# Tuning a nanobody against NADH dehydrogenase subunit NDUFA5

The target was NADH dehydrogenase [ubiquinone] 1 alpha subcomplex subunit 5, from Pan troglodytes.

Target sequence: AGVLKKTTGLVGLAVCNTPHERLRILYTKILDVLEEIPKNAAYRKYTEQITNEKLAMVKAEPDVKKLEDQLQGGQLEEVILQAEHELNLARKMREWKLWEPLVEEPPADQWKWPI

Starting nanobody, numbered sequentially along the chain: EVQLVESGGRLVRTGGSLRLSCAASGLTFRNYLDSWFRQAPGKEREVVADIKGSGSRKWHADFVKGRFTISRDNAKNTVYLQMNSLKPEDTAVYYCARTDLDDDDDETHWGQGTQVTVSS

In silico complex, binder last:
Amino acid sequence: AGVLKKTTGLVGLAVCNTPHERLRILYTKILDVLEEIPKNAAYRKYTEQITNEKLAMVKAEPDVKKLEDQLQGGQLEEVILQAEHELNLARKMREWKLWEPLVEEPPADQWKWPI
Amino acid sequence: EVQLVESGGRLVRTGGSLRLSCAASGLTFRNYLDSWFRQAPGKEREVVADIKGSGSRKWHADFVKGRFTISRDNAKNTVYLQMNSLKPEDTAVYYCARTDLDDDDDETHWGQGTQVTVSS
């Protein structure tokens, strides 16, 4: 590995000395949560695809700078924050079933239910 | 606490095959990822393959794809790495690791490692 940086240059964002390992685990956790969401859910389909692509890049590219260029998410510390936010979202989607469609209204809805 | 013990590392010739075993004992996580890593002298540790505790998902690094296969036997709580078509660049200490997937701190337990040496 190259020389590790001492700062990200961003307020509140500390340097991660092991970004590959952190990202590998975060993306794996996201995929694990997605397994509990139905395969036909749009959220799962798109998130699983993107997460698998990113995980493949992390596992294939050992150079921090090249990986940052491939991921296009800023410094790896920023990418880690994005992954943490996605993991939190995935957990909420699973828990609250936010991937389900809304209850359907009648197709010919010409009046509302009486109060 | 989970303990991991690798075995099976030895000297083999180029083109040979070898199977590594990682026996897990003790308390284990409900939801976990088992991994094989390797570290050659003077190089950084790198992930070789992963498998979920359920067996539902496997992954292999591109540099070993088609040559190495991770597998598990849940009855024996053992993870394997089948290594075929070995090359001198595969020479390394191989470690197994188990990572808690439900833990926010990525708790990971490591084995002691087993030496694989591939001769010309």

All structures and changes in binding described here were computed, not measured.

## Hydrophobic contacts in CDR2 and CDR3

What W59->A produced in the starting nanobody, the first template, was essentially unaltered predicted binding. The CDR2 tryptophan had rested against target K59, which alanine hardly reached. Binder E44 gained contacts with target G2, so either the ring contributed little or changes elsewhere made up for it. The template kept W59.

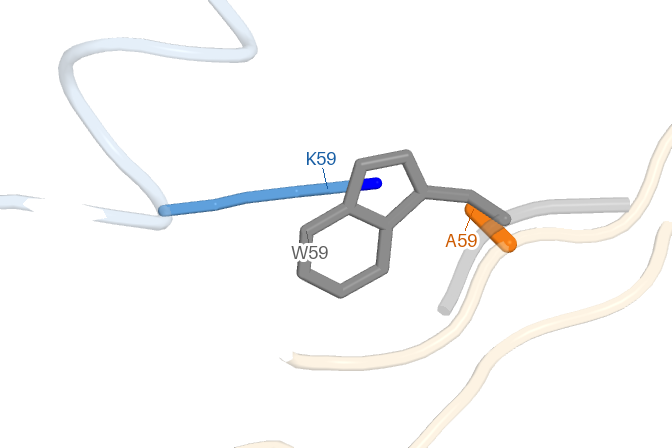
W59->A beside target K59, with the old side chain gray, the new one orange and the target's residues blue. These views use one predicted model apiece and draw its polar contacts as dashes; a bond that most other predictions lack is treated as absent in the text.

With T99->A + D106->L included, the binder was predicted to track the template closely. In CDR3, alanine preserved threonine's contact with target I25. D106 had touched I25 and formed salt bridges with target R22 and K29, whereas leucine lay against R22, L26 and K29. Nonpolar contact may have offset the lost charge pairing, but neither mutation was kept.

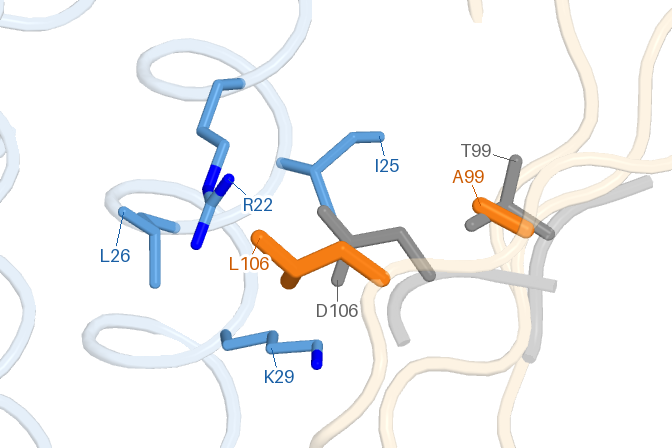
T99->A + D106->L with target R22, I25, L26 and K29.

The R57->M + D106->F variant's modelled grip on the target was tighter than before. In CDR2, methionine gave up arginine's salt bridges to target E35 and E48 and settled against L31 and E35. Phenylalanine likewise traded the salt bridges at 106 for packing against target R22, I25 and L26. Both sites offered hydrocarbon surface among their charges, which may explain the gain, although the credit could not be divided. This variant became the template.

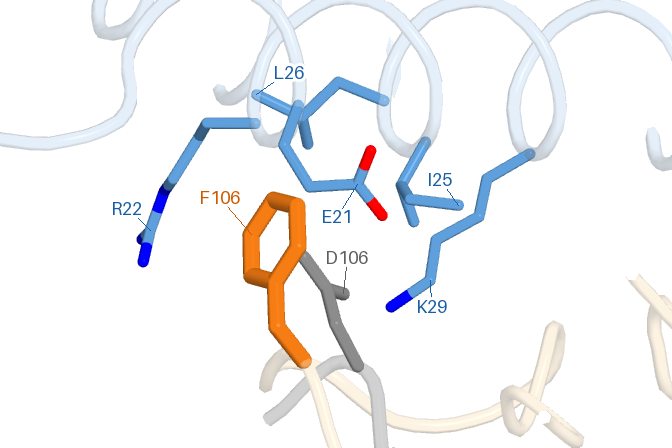
D106->F with target E21, R22, I25, L26 and K29.

## CDR1, CDR2 and the patch around target I25

It seemed that N31->Y + F106->I left predicted affinity lower. In CDR1, asparagine's hydrogen bond to target D32 gave way to tyrosine contacts with D32 and E36, including a hydrogen bond to E36. Isoleucine held on to target R22 and I25 but missed L26, and binder T99 lost I25. Poorer coverage of that patch was one possible cause, the CDR1 change another. Both mutations were dropped.

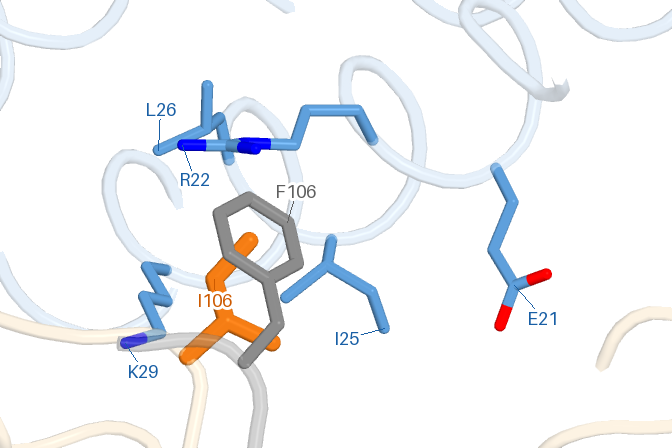
F106->I with target E21, R22, I25, L26 and K29.

What S54->D yielded was about the same computed binding. Neither serine nor aspartate at this CDR2 position made a lasting contact with the target, so the new charge had no obvious partner. Binder K52 lost its salt bridge to target E35 while M57 gained target T28, and the template stayed as it was.

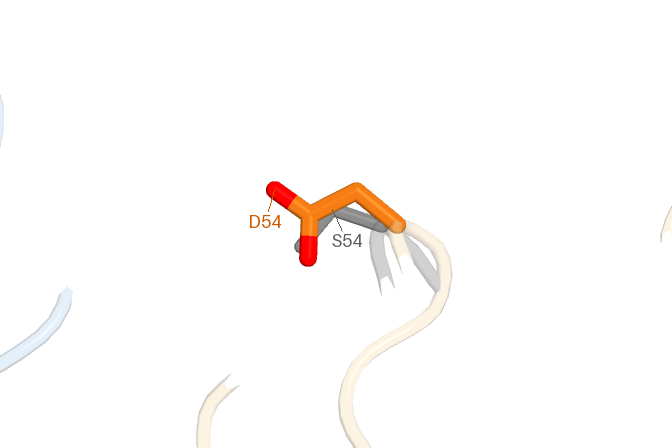
S54->D, with no target residue near enough to be drawn.

Carrying L33->E + F106->L, the binder was expected to underperform the template by a wide margin. L33 in CDR1 had sat against target T28, and F106 against target R22, I25 and L26. The variant could not be placed reliably, so its new contacts were unknown. Burying a carboxylate where leucine had been was a plausible cost, and the pair was discarded.

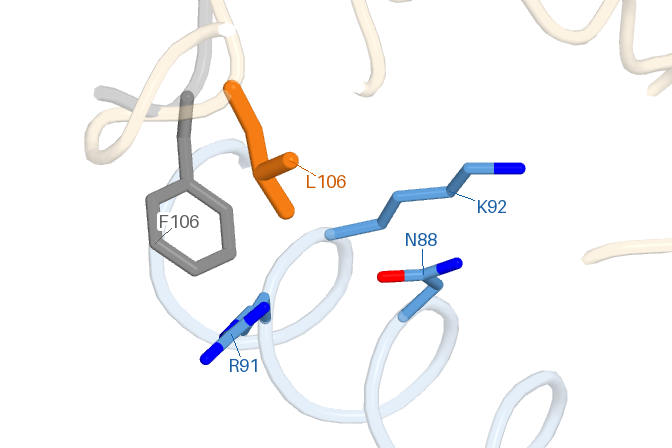
F106->L, with the old binder laid onto the new pose, near target N88, R91 and K92.

## The CDR3 loop and position 57

The T99->Y + D103->Q variant's predicted hold was hardly tighter or looser than before. Tyrosine retained target I25 and added packing and hydrogen bonds with E21 and R24. Glutamine kept a backbone hydrogen bond to target K29 but lost aspartate's salt bridge to it, along with a backbone bond to R91. Gains and losses may have cancelled, and neither mutation was carried forward.

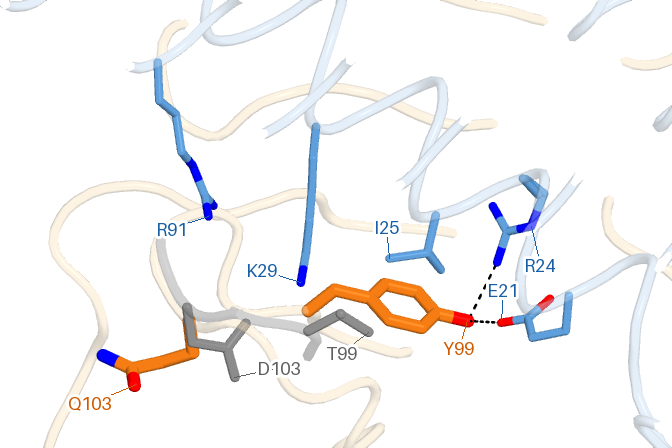
T99->Y + D103->Q with target E21, R24, I25, K29 and R91.

M57->R + F106->Y appeared to leave computed affinity far lower. Arginine touched target L31 and regained the salt bridge to E35. Tyrosine lay on target E21 and I25, leaving R22 and L26, perhaps because its hydroxyl suited that partly nonpolar spot poorly. CDR3 also lost backbone bonds to target R91 and a salt bridge to K29, suggesting a wider disturbance of the loop. The template was retained.

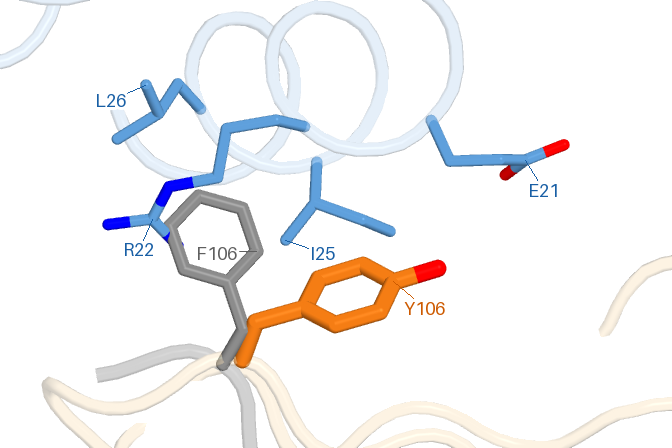
F106->Y with target E21, R22, I25 and L26.

What M57->R + D103->S produced was slightly weaker predicted binding. Arginine exchanged methionine's contacts with target L31 and E35 for a salt bridge to E48. Serine preserved the backbone bonds to target K29 and R91 but offered K29 a hydrogen bond in place of a salt bridge. Either exchange could have caused the small decline, and neither was adopted.

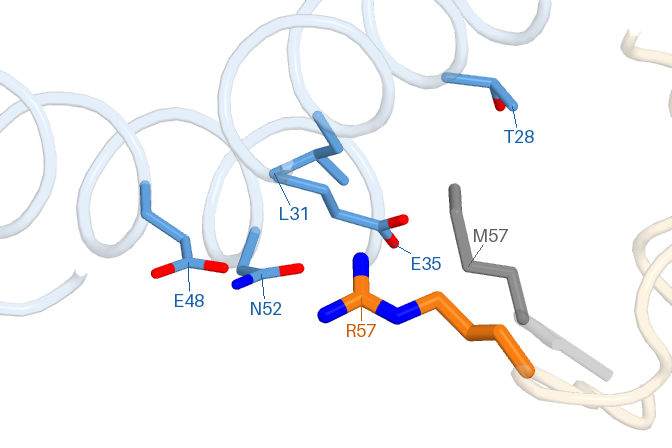
M57->R with target T28, L31, E35, E48 and N52.

With F106->L alone, the binder was predicted to outbind the template. Leucine met the same target residues as phenylalanine, R22, I25 and L26, so its partners alone did not explain the gain. A smaller side chain may have let the binder settle differently: its T108 gained a hydrogen bond to target E21, and its F37 shifted from E21 to R24. This variant became the template. It also pointed to L33->E as the cause of the earlier steep loss, since only that mutation separated the two variants.

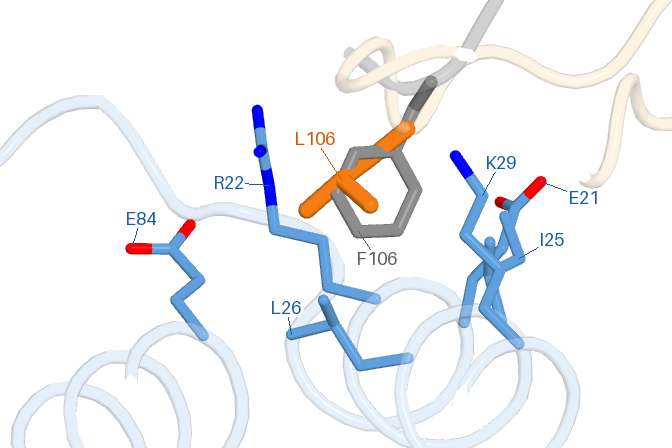
F106->L with target E21, R22, I25, L26, K29 and E84.

## Around target E35 and E21

The S56->L variant's modelled grip was looser than before. The CDR2 serine had only grazed target E35, and leucine found no stable partner. Binder K52 lost its salt bridge to E35, while L101 lost contacts with target K29 and R91. The cost was probably indirect, though the K52 bridge had also vanished with S54->D at no evident penalty. S56 stayed.

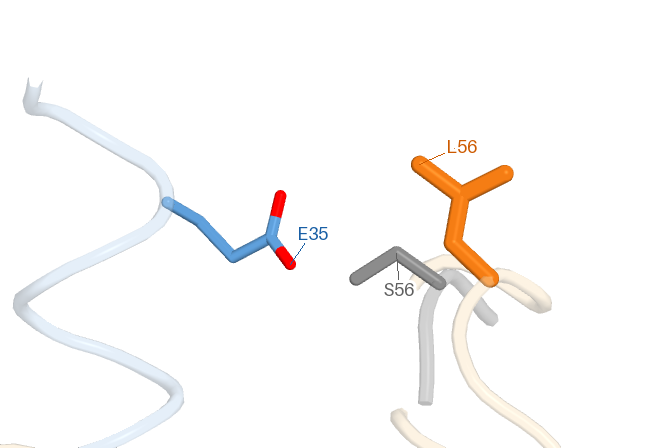
S56->L beside target E35.

It seemed that T99->L + D103->S left predicted affinity about where it was. Leucine reached target T28 as well as I25, while serine kept only the backbone bond to target K29. Binder L33 lost T28 and D50 lost its salt bridge to target R24, so contacts appeared to have been redistributed without net benefit. The template did not change.

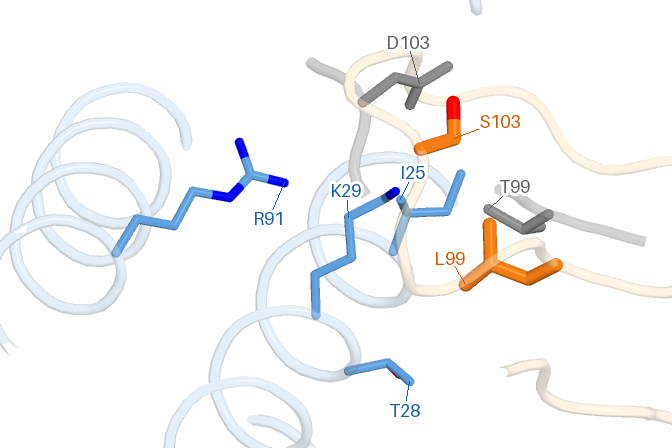
T99->L + D103->S with target I25, T28, K29 and R91.

What M57->R + T108->P brought was slightly weaker computed binding. Arginine formed a salt bridge with target E35, where methionine had packed. Proline, late in CDR3, gave up the hydrogen bond to target E21 and touched I25, which binder L106 no longer did. New salt bridges from binder R45 to target E21 and from binder E107 to target R22 apparently did not compensate, and the pair was set aside.

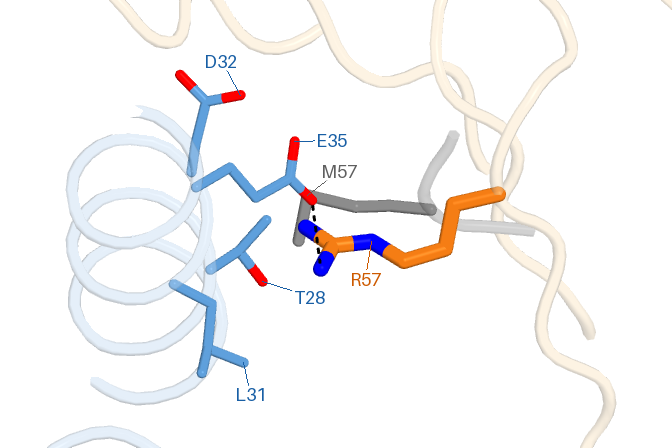
M57->R with target T28, L31, D32 and E35.

As long as L106->M + T108->R was included, the binder was expected to outbind the template. Methionine lay against target E21 and I25, leaving R22 and L26, and the backbone of binder D104 and D105 gained hydrogen bonds to R22. Arginine turned the hydrogen bond with target E21 into a salt bridge, although it also approached the positive target R24. The new pairing and backbone bonds may have outweighed that repulsion. Both mutations entered the template, their separate effects unknown.

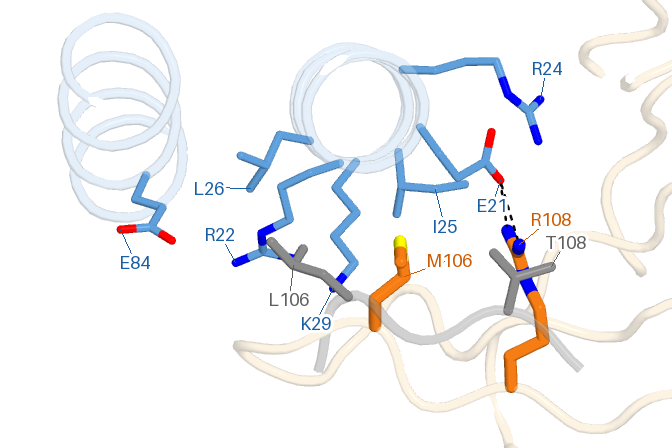
L106->M + T108->R with target E21, R22, R24, I25, L26, K29 and E84.

## The CDR2 face and its CDR3 neighbours

The M57->R + D103->S variant's predicted grip was looser than that of the updated template. Methionine had covered target L31, D32 and E35. Arginine bridged to E35 and E48, but left L31 and D32 and came near the like-charged target R44. Serine kept its backbone bonds but lost the salt bridge to target K29. The pair cost more than it had earlier, possibly because of that repulsion, and was again dropped.

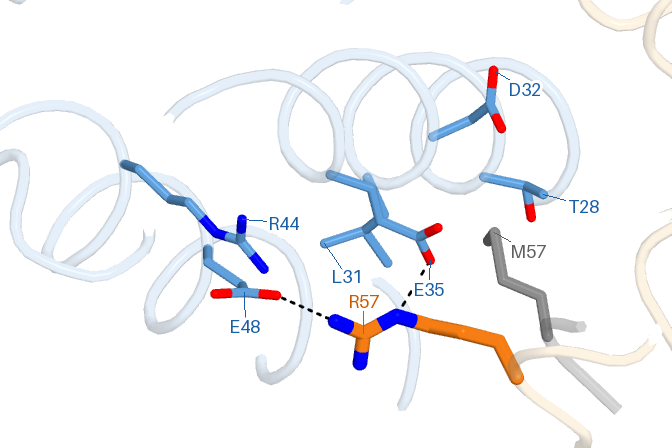
M57->R with target T28, L31, D32, E35, R44 and E48.

D50->E + M57->R appeared to leave modelled affinity far lower. In the template, D50 of CDR2 had paired with target R24, and M57 had lain across target L31, D32 and E35. No trustworthy arrangement of the complex emerged, so contacts could not explain the fall. Glutamate kept the charge, and its extra length may have fitted badly, but it was never tested alone. Neither mutation was kept.

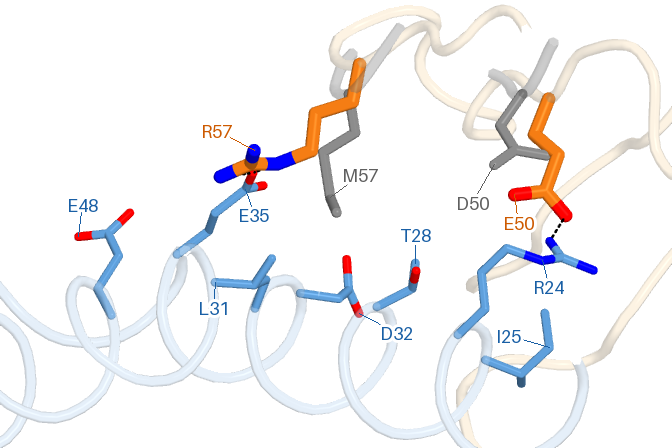
D50->E + M57->R with target R24, I25, T28, L31, D32, E35 and E48.

What W59->Q + T99->W produced was far weaker predicted binding. Glutamine only brushed target T28, L55 and K59, where the old ring had rested on K59. The new tryptophan at 99 touched target E21 as well as I25, but CDR3 lost its backbone bonds to target R22 and its salt bridge to K29. Variants with alanine at 59 or tyrosine at 99 had been tolerated on earlier templates, so tryptophan may have crowded this version of the loop, though glutamine could not be cleared. The template stood.

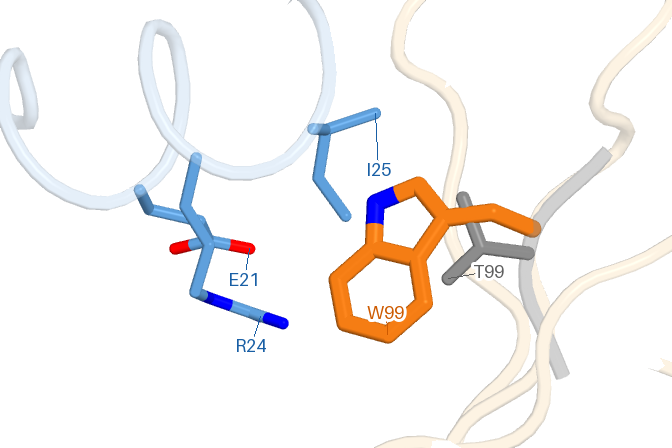
T99->W with target E21, R24 and I25.

## The interface as a whole

The best design carried R57->M + D106->M + T108->R and was predicted to bind far better than the starting nanobody, with a confidently modelled interface.

Final sequence: EVQLVESGGRLVRTGGSLRLSCAASGLTFRNYLDSWFRQAPGKEREVVADIKGSGSMKWHADFVKGRFTISRDNAKNTVYLQMNSLKPEDTAVYYCARTDLDDDDMERHWGQGTQVTVSS

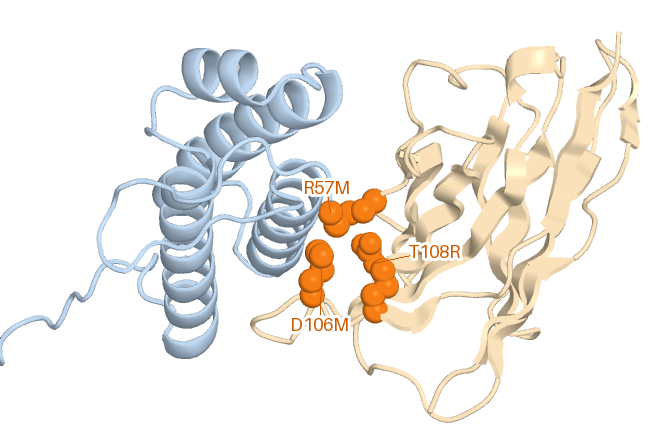
The whole final complex, with the target pale blue, the binder pale orange and side chains that differ from the start as orange spheres.

The predictions favored nonpolar side chains at two places on this highly charged, helical surface. At binder position 57, methionine lay over target L31, D32 and E35, and every return to arginine fared worse, though always alongside another mutation. At 106, near target I25, they favored leucine over phenylalanine, and then methionine together with an arginine at 108 that paired with target E21.

Around those positions, the favored design retained complementary charges: binder D50 with target R24, K52 with target D32 and E35, D103 with target K29, and D104 with target R91. It also kept binder L33 against target T28, and CDR3 backbone bonds to target R22, K29 and R91. Binder positions 59, 99 and 103 accepted some substitutions without net gain.

The predictions argued most directly against glutamate at 33 and leucine at 56. Tyrosine at 31, glutamate at 50, glutamine at 59, tryptophan at 99, isoleucine or tyrosine at 106 and, more mildly, proline at 108 were disfavored only as members of pairs, so their individual costs remained uncertain.